User: How can a small protein grip a site made mostly of loops, where greasy side chains mix with charges and exposed backbone? The target is an isochorismatase-like domain-containing protein from Pseudomonadota.

Target: MSNRAIIVIDLQNEYWPGGNLPLEGIDAAAANAARVIAHGRENGDLIVNIRHEMPGAPVFVPGSVGVEINKSVAPAQGEPVITKNFPNSFRETSLKDLLDEKGIGEVIVVGAMSHMCVDATVRAANDFGYTTTTIHDACATRELEFNGATVPAAHVQTAMMSALAFFYGEVISTDAFIAR

Starting 68-residue minibinder: GPPDPSQIPPRYYLDAHRALFPGDEEIDLGIEFLERLLAGLAARDRPADADVVRQARRALAEKRRRRQ

Folding the sequences together gives this model.
Amino acid sequence: MSNRAIIVIDLQNEYWPGGNLPLEGIDAAAANAARVIAHGRENGDLIVNIRHEMPGAPVFVPGSVGVEINKSVAPAQGEPVITKNFPNSFRETSLKDLLDEKGIGEVIVVGAMSHMCVDATVRAANDFGYTTTTIHDACATRELEFNGATVPAAHVQTAMMSALAFFYGEVISTDAFIAR
Amino acid sequence: GPPDPSQIPPRYYLDAHRALFPGDEEIDLGIEFLERLLAGLAARDRPADADVVRQARRALAEKRRRRQ
Repeated sequence: MSNRAIIVIDLQNEYWPGGNLPLEGIDAAAANAARVIAHGRENGDLIVNIRHEMPGAPVFVPGSVGVEINKSVAPAQGEPVITKNFPNSFRETSLKDLLDEKGIGEVIVVGAMSHMCVDATVRAANDFGYTTTTIHDACATRELEFNGATVPAAHVQTAMMSALAFFYGEVISTDAFIAR
Repeated sequence: GPPDPSQIPPRYYLDAHRALFPGDEEIDLGIEFLERLLAGLAARDRPADADVVRQARRALAEKRRRRQ
């Protein structure tokens, strides 16, 4: 029996071409996330799907195609789906209760966006005492801007993964995760 | 079930707009985001929201200028 969960964060159609917030590299990240999920299913890991919604906003609109989890990483029957309204997947959700009920001590994180919901969730899970691992090539992000300076998506990804690797658990590739 | 919008602080939506639409990418959608936020705040008309209203109006004016 596995004490490990795979947390799949916000891989929703809003981030794909045709959605309102398309991300650079989303198809490649989702393909790797699908490989992580398949490996987790083979090992009896708990697969938890997180879905972001923003009621009243013109993005992540409840009931829209945009909030649907992309078909490449569709939940299997019986795999939990938890809806959130904040970047931190634990905030005002049942996620912690679910993980503790299942006796989870290890969390593996994939999803979007690397600098926002992934970052917030990994740090929260680590602070709660879970052993955390982020699968960096199963995460996607976007170009950012601050005070007139633009940071390309690839640089955002590198900086955020480096920051997580410092004190917030392992940051490894899909291939490294599966090889274990 | 869907979350109740009235329980989500208006400040969160202002912060989310800043995080999702920091530059000119998707500028029309960023403008719509702020217009919806302001319409919701106007309907509630609460003094406690005055600062969020002021900041959302400033952000909206700035984005409209950048679109031009």

Expert: It has to bury nonpolar surface while leaving polar groups with partners. All structures and outcomes here are computed, and no experiment supports them.

User: What does a step with Y12T, E26H and R36Q do to the binder?

Expert: Predicted affinity rises, making this the running best. Binder Thr12 keeps only target Phe86, dropping Pro87 and a hydrogen bond to the Asn85 backbone. Binder His26 loses the salt bridge to target Arg142, and binder Gln36 releases target Ala57. These losses do not explain the gain.

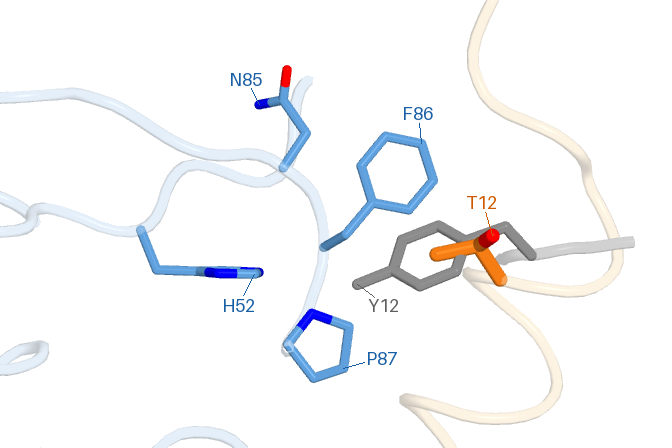
Y12T beside target Asn85, Phe86 and Pro87, with the old side chain gray, the new orange and the target blue. The close-ups each come from a single predicted structure, whose polar contacts are dashed; only those that persist from model to model count as bonds in the text.

User: What about P9K, Y13R and G23L?

Expert: The calculation strongly disfavors them, and finds no reliable bound arrangement. Binder Pro9 had rested against target Phe86, and binder Tyr13 against target Met54, Pro55 and Ala57. Positive charges may suit those nonpolar neighbors poorly.

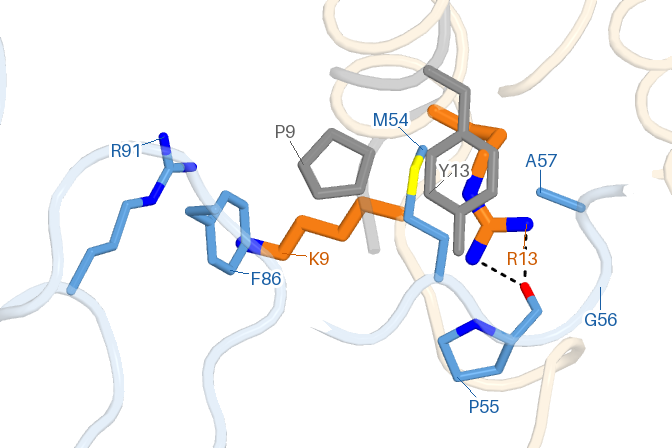
Y13R and P9K near target Met54, Pro55 and Phe86.

User: And L20V alone?

Expert: Predicted affinity falls sharply. Binder Leu20 touches target Leu21 and hydrogen-bonds through its backbone to target Arg142, whereas the variant cannot be placed confidently. Valine, shorter and branched near the backbone, may reach less far or strain the helix.

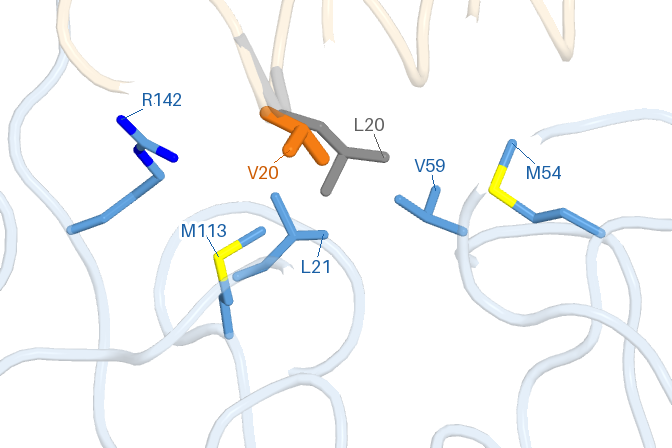
L20V overlaid on the earlier pose, by target Leu21 and Arg142.

User: How do T12P, Y13K and L20M fare?

Expert: This is expected to be a much weaker binder, with no dependable pose. The replaced residues had met target Phe86, Pro55 and Leu21, respectively. Proline may disturb the first helix, but the three effects cannot be separated.

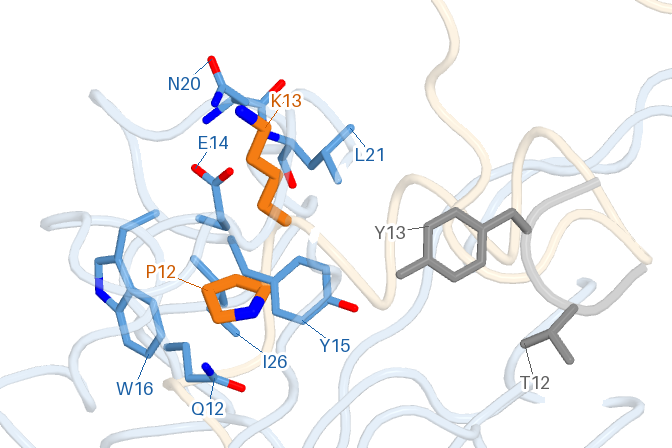
Y13K and T12P overlaid on the earlier pose, with target Tyr15, Asn20 and Leu21.

User: What happens with F21I?

Expert: The modelled interaction gets far weaker. Binder Phe21 lies against target Leu21, and with isoleucine the docking becomes uncertain. Greasiness alone seems insufficient, so the ring's shape probably matters.

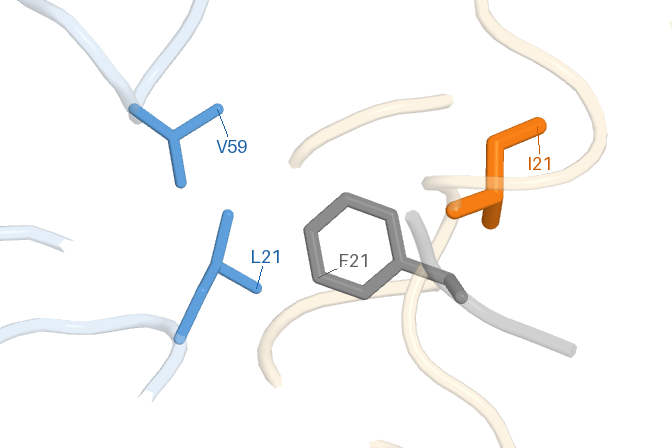
F21I overlaid on the earlier pose, near target Leu21 and Val59.

User: What does A16F do?

Expert: Predicted affinity rises, and this becomes the running best. Binder Ala16 only grazed target Met54 and Met116. Phenylalanine settles against both, plus target His52, Asn85, Phe86 and Pro87, apparently filling a pocket that a methyl group leaves vacant.

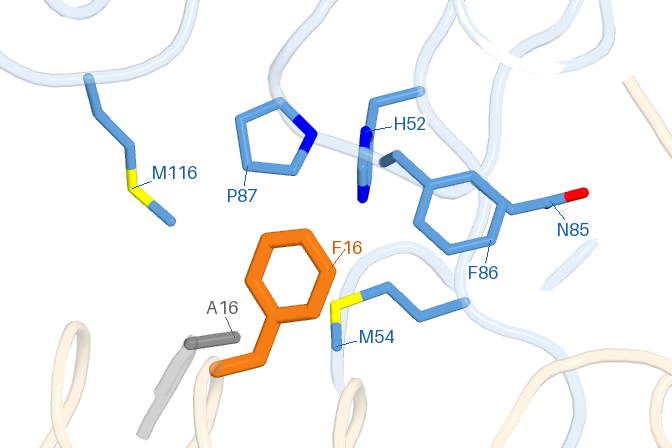
A16F among target His52, Met54, Phe86 and Met116.

User: And F16W, D24E and E25R?

Expert: Predicted affinity is about level, so the running best stands. Binder Trp16 adds a hydrogen bond to the target's Asn85 backbone. Binder Arg25 trades a salt bridge with target Arg142 for one with Glu143, while sitting near Arg142's like charge. Binder position 24 stays disengaged. Gains and costs may cancel.

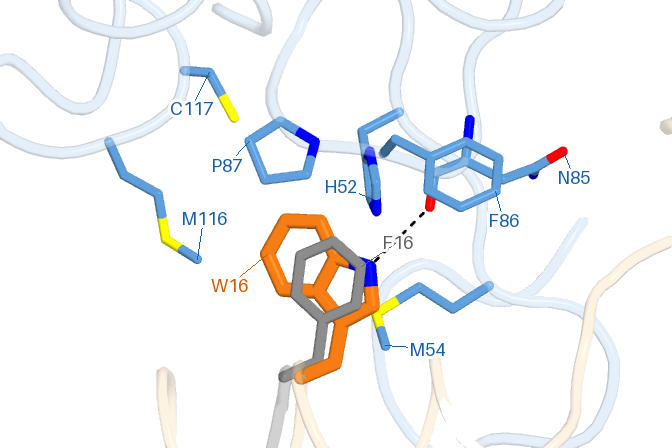
F16W with target His52, Asn85 and Met116.

User: What if F16W comes with I8F and T12Y?

Expert: The modelled interaction is about as strong, and nothing is carried forward. Binder Tyr12 and Trp16 both hydrogen-bond to the target's Asn85 backbone, and binder Phe8 adds target Phe86. However, binder Tyr13 loses its packing against target Met54 and Pro55, perhaps offsetting this.

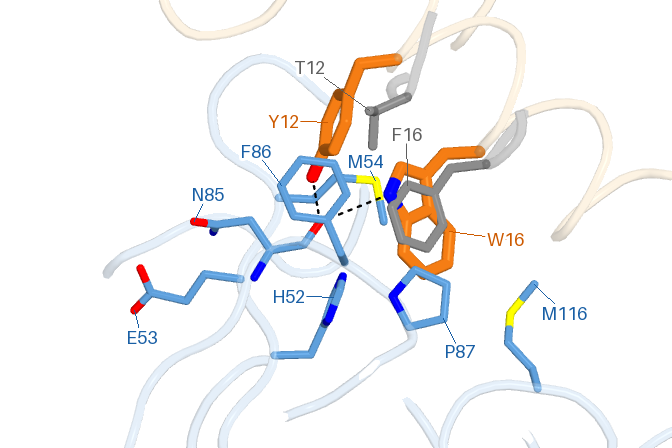
F16W and T12Y beside target Met54, Asn85 and Phe86.

User: How about F16P, L20W and G23H?

Expert: Predicted affinity falls steeply, and no trustworthy complex emerges. Proline removes binder Phe16's pocket-filling ring and may kink the helix, while tryptophan may crowd target Leu21.

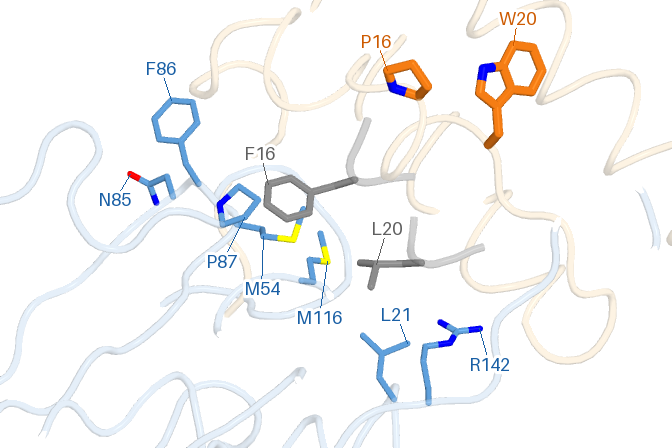
F16P and L20W overlaid on the earlier pose, near target Leu21, Met54 and Phe86.

User: What comes of P2F, Y13Q and F33A?

Expert: A far weaker binder is expected. Binder Phe33 covered target Met54, Ala57, Pro58 and Val59, but alanine reaches only Pro58. Binder Gln13 loses tyrosine's hydrogen bond to the target's Pro55 backbone, and binder Phe2 merely brushes target Glu92. Uncovering the loop around target Pro55 is a likely cost.

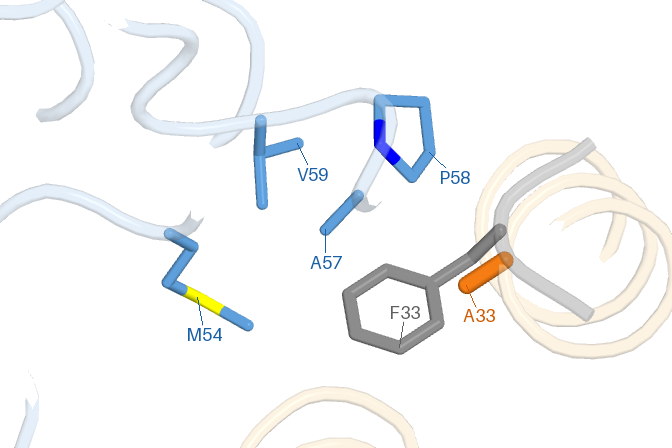
F33A opposite target Met54, Ala57, Pro58 and Val59.

User: And a step with I8A, F21E and L29R?

Expert: It is heavily disfavored by the calculation, which leaves the binder's placement unresolved. Binder Ile8 had touched target Pro55 and Asn85, binder Phe21 target Leu21, and binder Leu29 target Asn20, Pro58 and Val59. Shrinking one and charging the others probably spoils largely nonpolar packing.

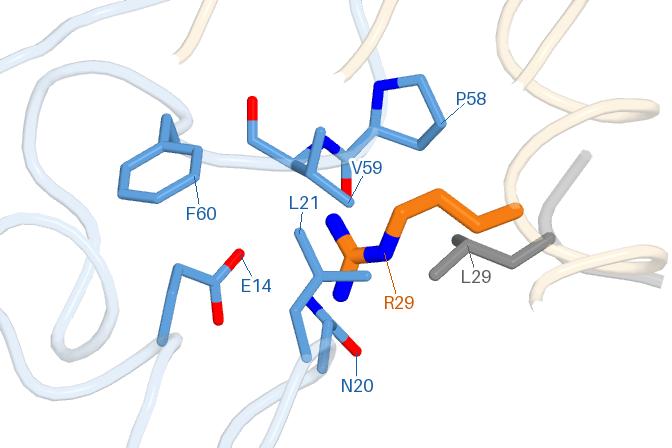
L29R overlaid on the earlier pose, by target Asn20, Pro58 and Val59.

User: What about Y13L, F16N and F21M?

Expert: The modelled interaction gets much weaker, with no convincing pose. The binder gives up rings facing target Pro55, the Met116 pocket and Leu21, and any of these losses could contribute.

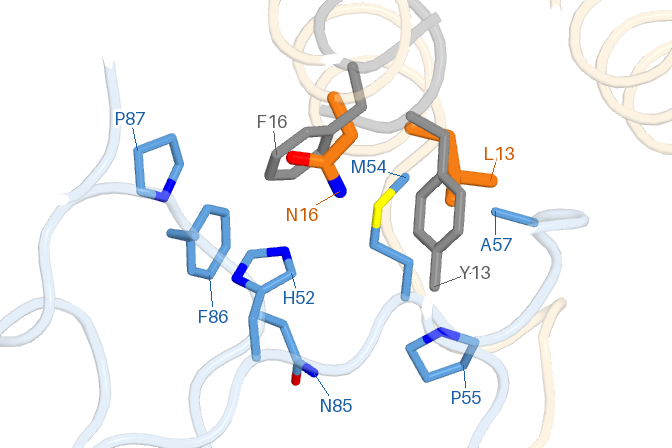
F16N and Y13L near target His52, Met54 and Pro55.

User: How do P2L, F16A and Q36F turn out?

Expert: Predicted affinity falls a long way. Binder Ala16 scarcely reaches target Met54, and binder Leu2 makes no lasting contact. Binder Phe36 adds target Gly56 and Ala57, but the emptied pocket probably outweighs that, consistent with the A16F step.

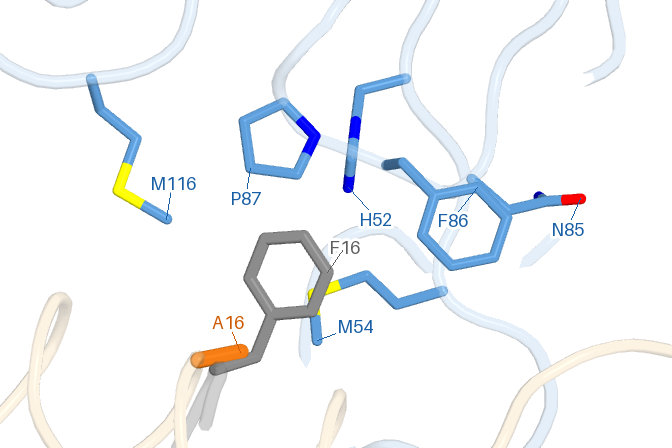
F16A among target His52, Met54 and Met116.

User: What does I8F do by itself?

Expert: It is expected to give a weaker binder. Binder Phe8 keeps target Asn85 but loses Pro55, and binder Tyr13 slips off target Ala57. The ring seems to fit less neatly than isoleucine in this background.

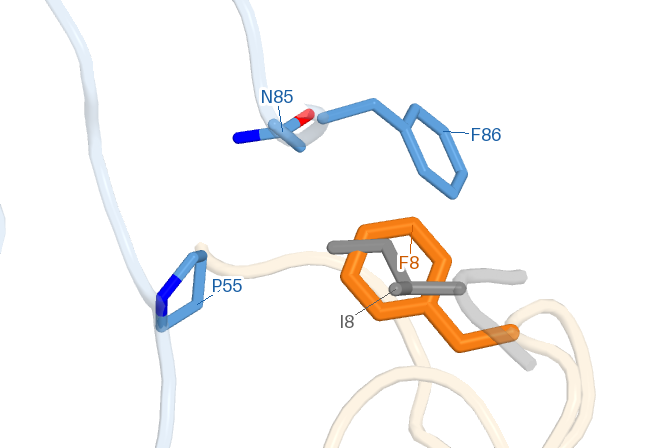
I8F beside target Pro55, Asn85 and Phe86.

User: And F16M, E25Q and E32A?

Expert: The calculation disfavors them. Binder Met16 stays in the pocket but misses target Asn85 and Phe86. Binder Gln25 replaces its salt bridge with hydrogen bonds to target Arg142 and the Glu143 backbone, and binder Ala32 nearly loses target Pro58. Each may cost something.

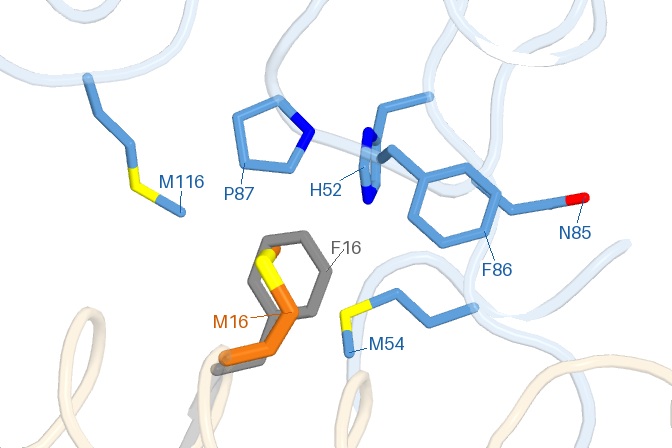
F16M with target Met54, Asn85 and Phe86.

User: What follows from F16L, L20F and F21L?

Expert: Predicted affinity falls greatly. Binder Phe20 gains target His52, Met54, Phe60 and Met113, but binder Leu16 retains only target Met54 and Pro87, and binder Leu21 just skims target Leu21 and Val59. A ring at position 20 apparently cannot replace the two removed.

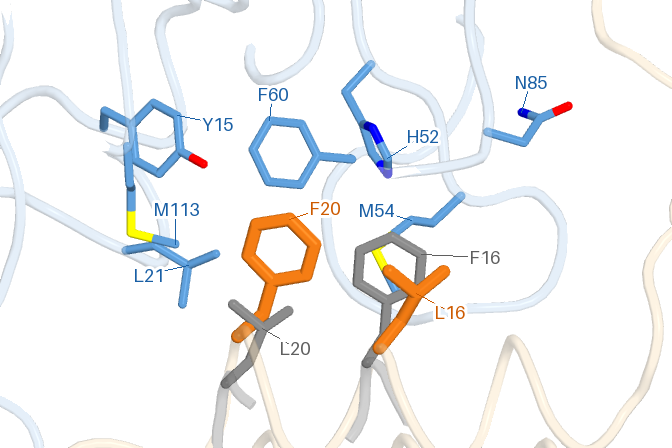
L20F and F16L near target Leu21, His52 and Met54.

User: How about P5A, I8V and L20E?

Expert: This set is strongly disfavored by the calculation. Binder Ala5 and Val8 both lose target Pro55. Binder Glu20 gains a salt bridge to target Arg142 and a hydrogen bond to target Tyr15, which may not repay stripping water from its charge.

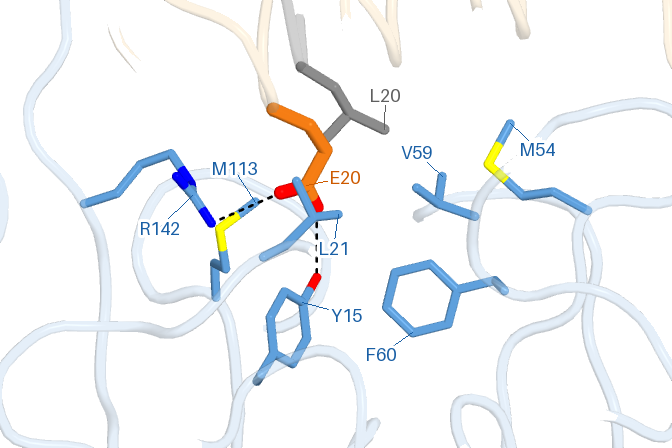
L20E beside target Tyr15, Leu21 and Arg142.

User: And P5F, F16W and Q36R?

Expert: The modelled interaction gets stronger, giving a new running best. Binder Trp16 hydrogen-bonds to the target's Asn85 backbone. Binder Arg36 bonds to the target's Gly56 backbone and regains Ala57, while binder Phe5 leaves target Pro55. The new bonds plausibly help, but no change is isolated, and both earlier F16W combinations only broke even.

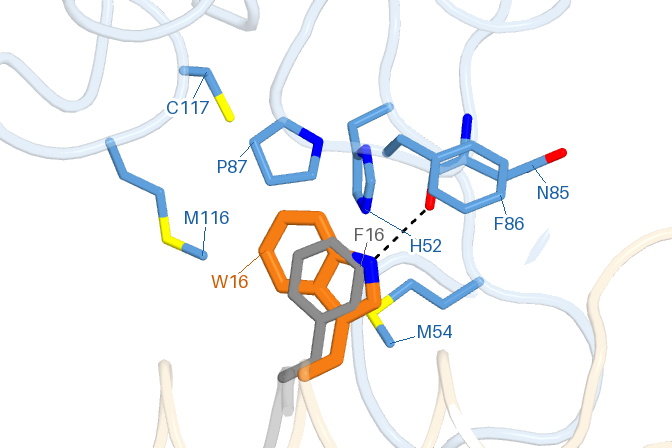
F16W amid target His52, Asn85, Pro87 and Met116.

User: Which design comes out best?

Expert: That one, which is expected to be a far stronger binder than the start. It carries P5F, Y12T, A16W and E26H, with binder Arg36 restored.

Final design: GPPDFSQIPPRTYLDWHRALFPGDEHIDLGIEFLERLLAGLAARDRPADADVVRQARRALAEKRRRRQ

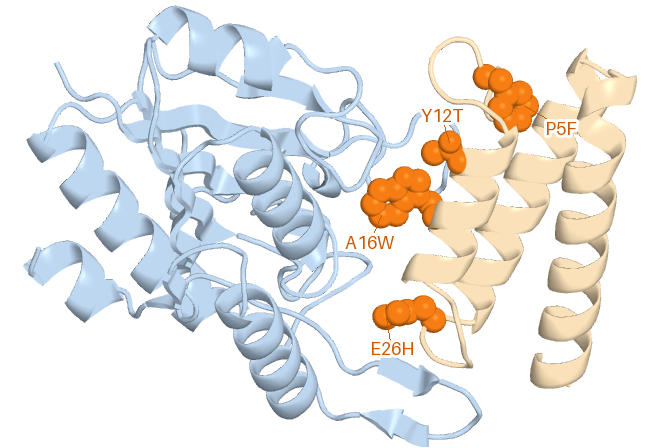
The whole complex, with the target pale blue, the binder pale orange and side chains differing from the start as orange spheres.

User: What does this target want from a binder?

Expert: The predictions favor phenylalanine or tryptophan at binder position 16, in the pocket lined by target His52, Met54, Phe86, Pro87 and Met116. Against target Leu21 they favor binder Leu20 and Phe21, where even conservative single changes are very costly.

Along the target loop from Met54 to Val59, they favor the binder's aromatic Tyr13 and Phe33 and aliphatic Ile8 and Leu29, though only Ile8 is tested alone. Polar support in the best model comes from binder Tyr13, Trp16 and Arg36 bonding to target backbone, and from binder Glu25 pairing with target Arg142.

The predictions disfavor small side chains in the pocket and, judging from combined changes, prolines in the first helix and charges at binder positions 13, 20, 21 and 29.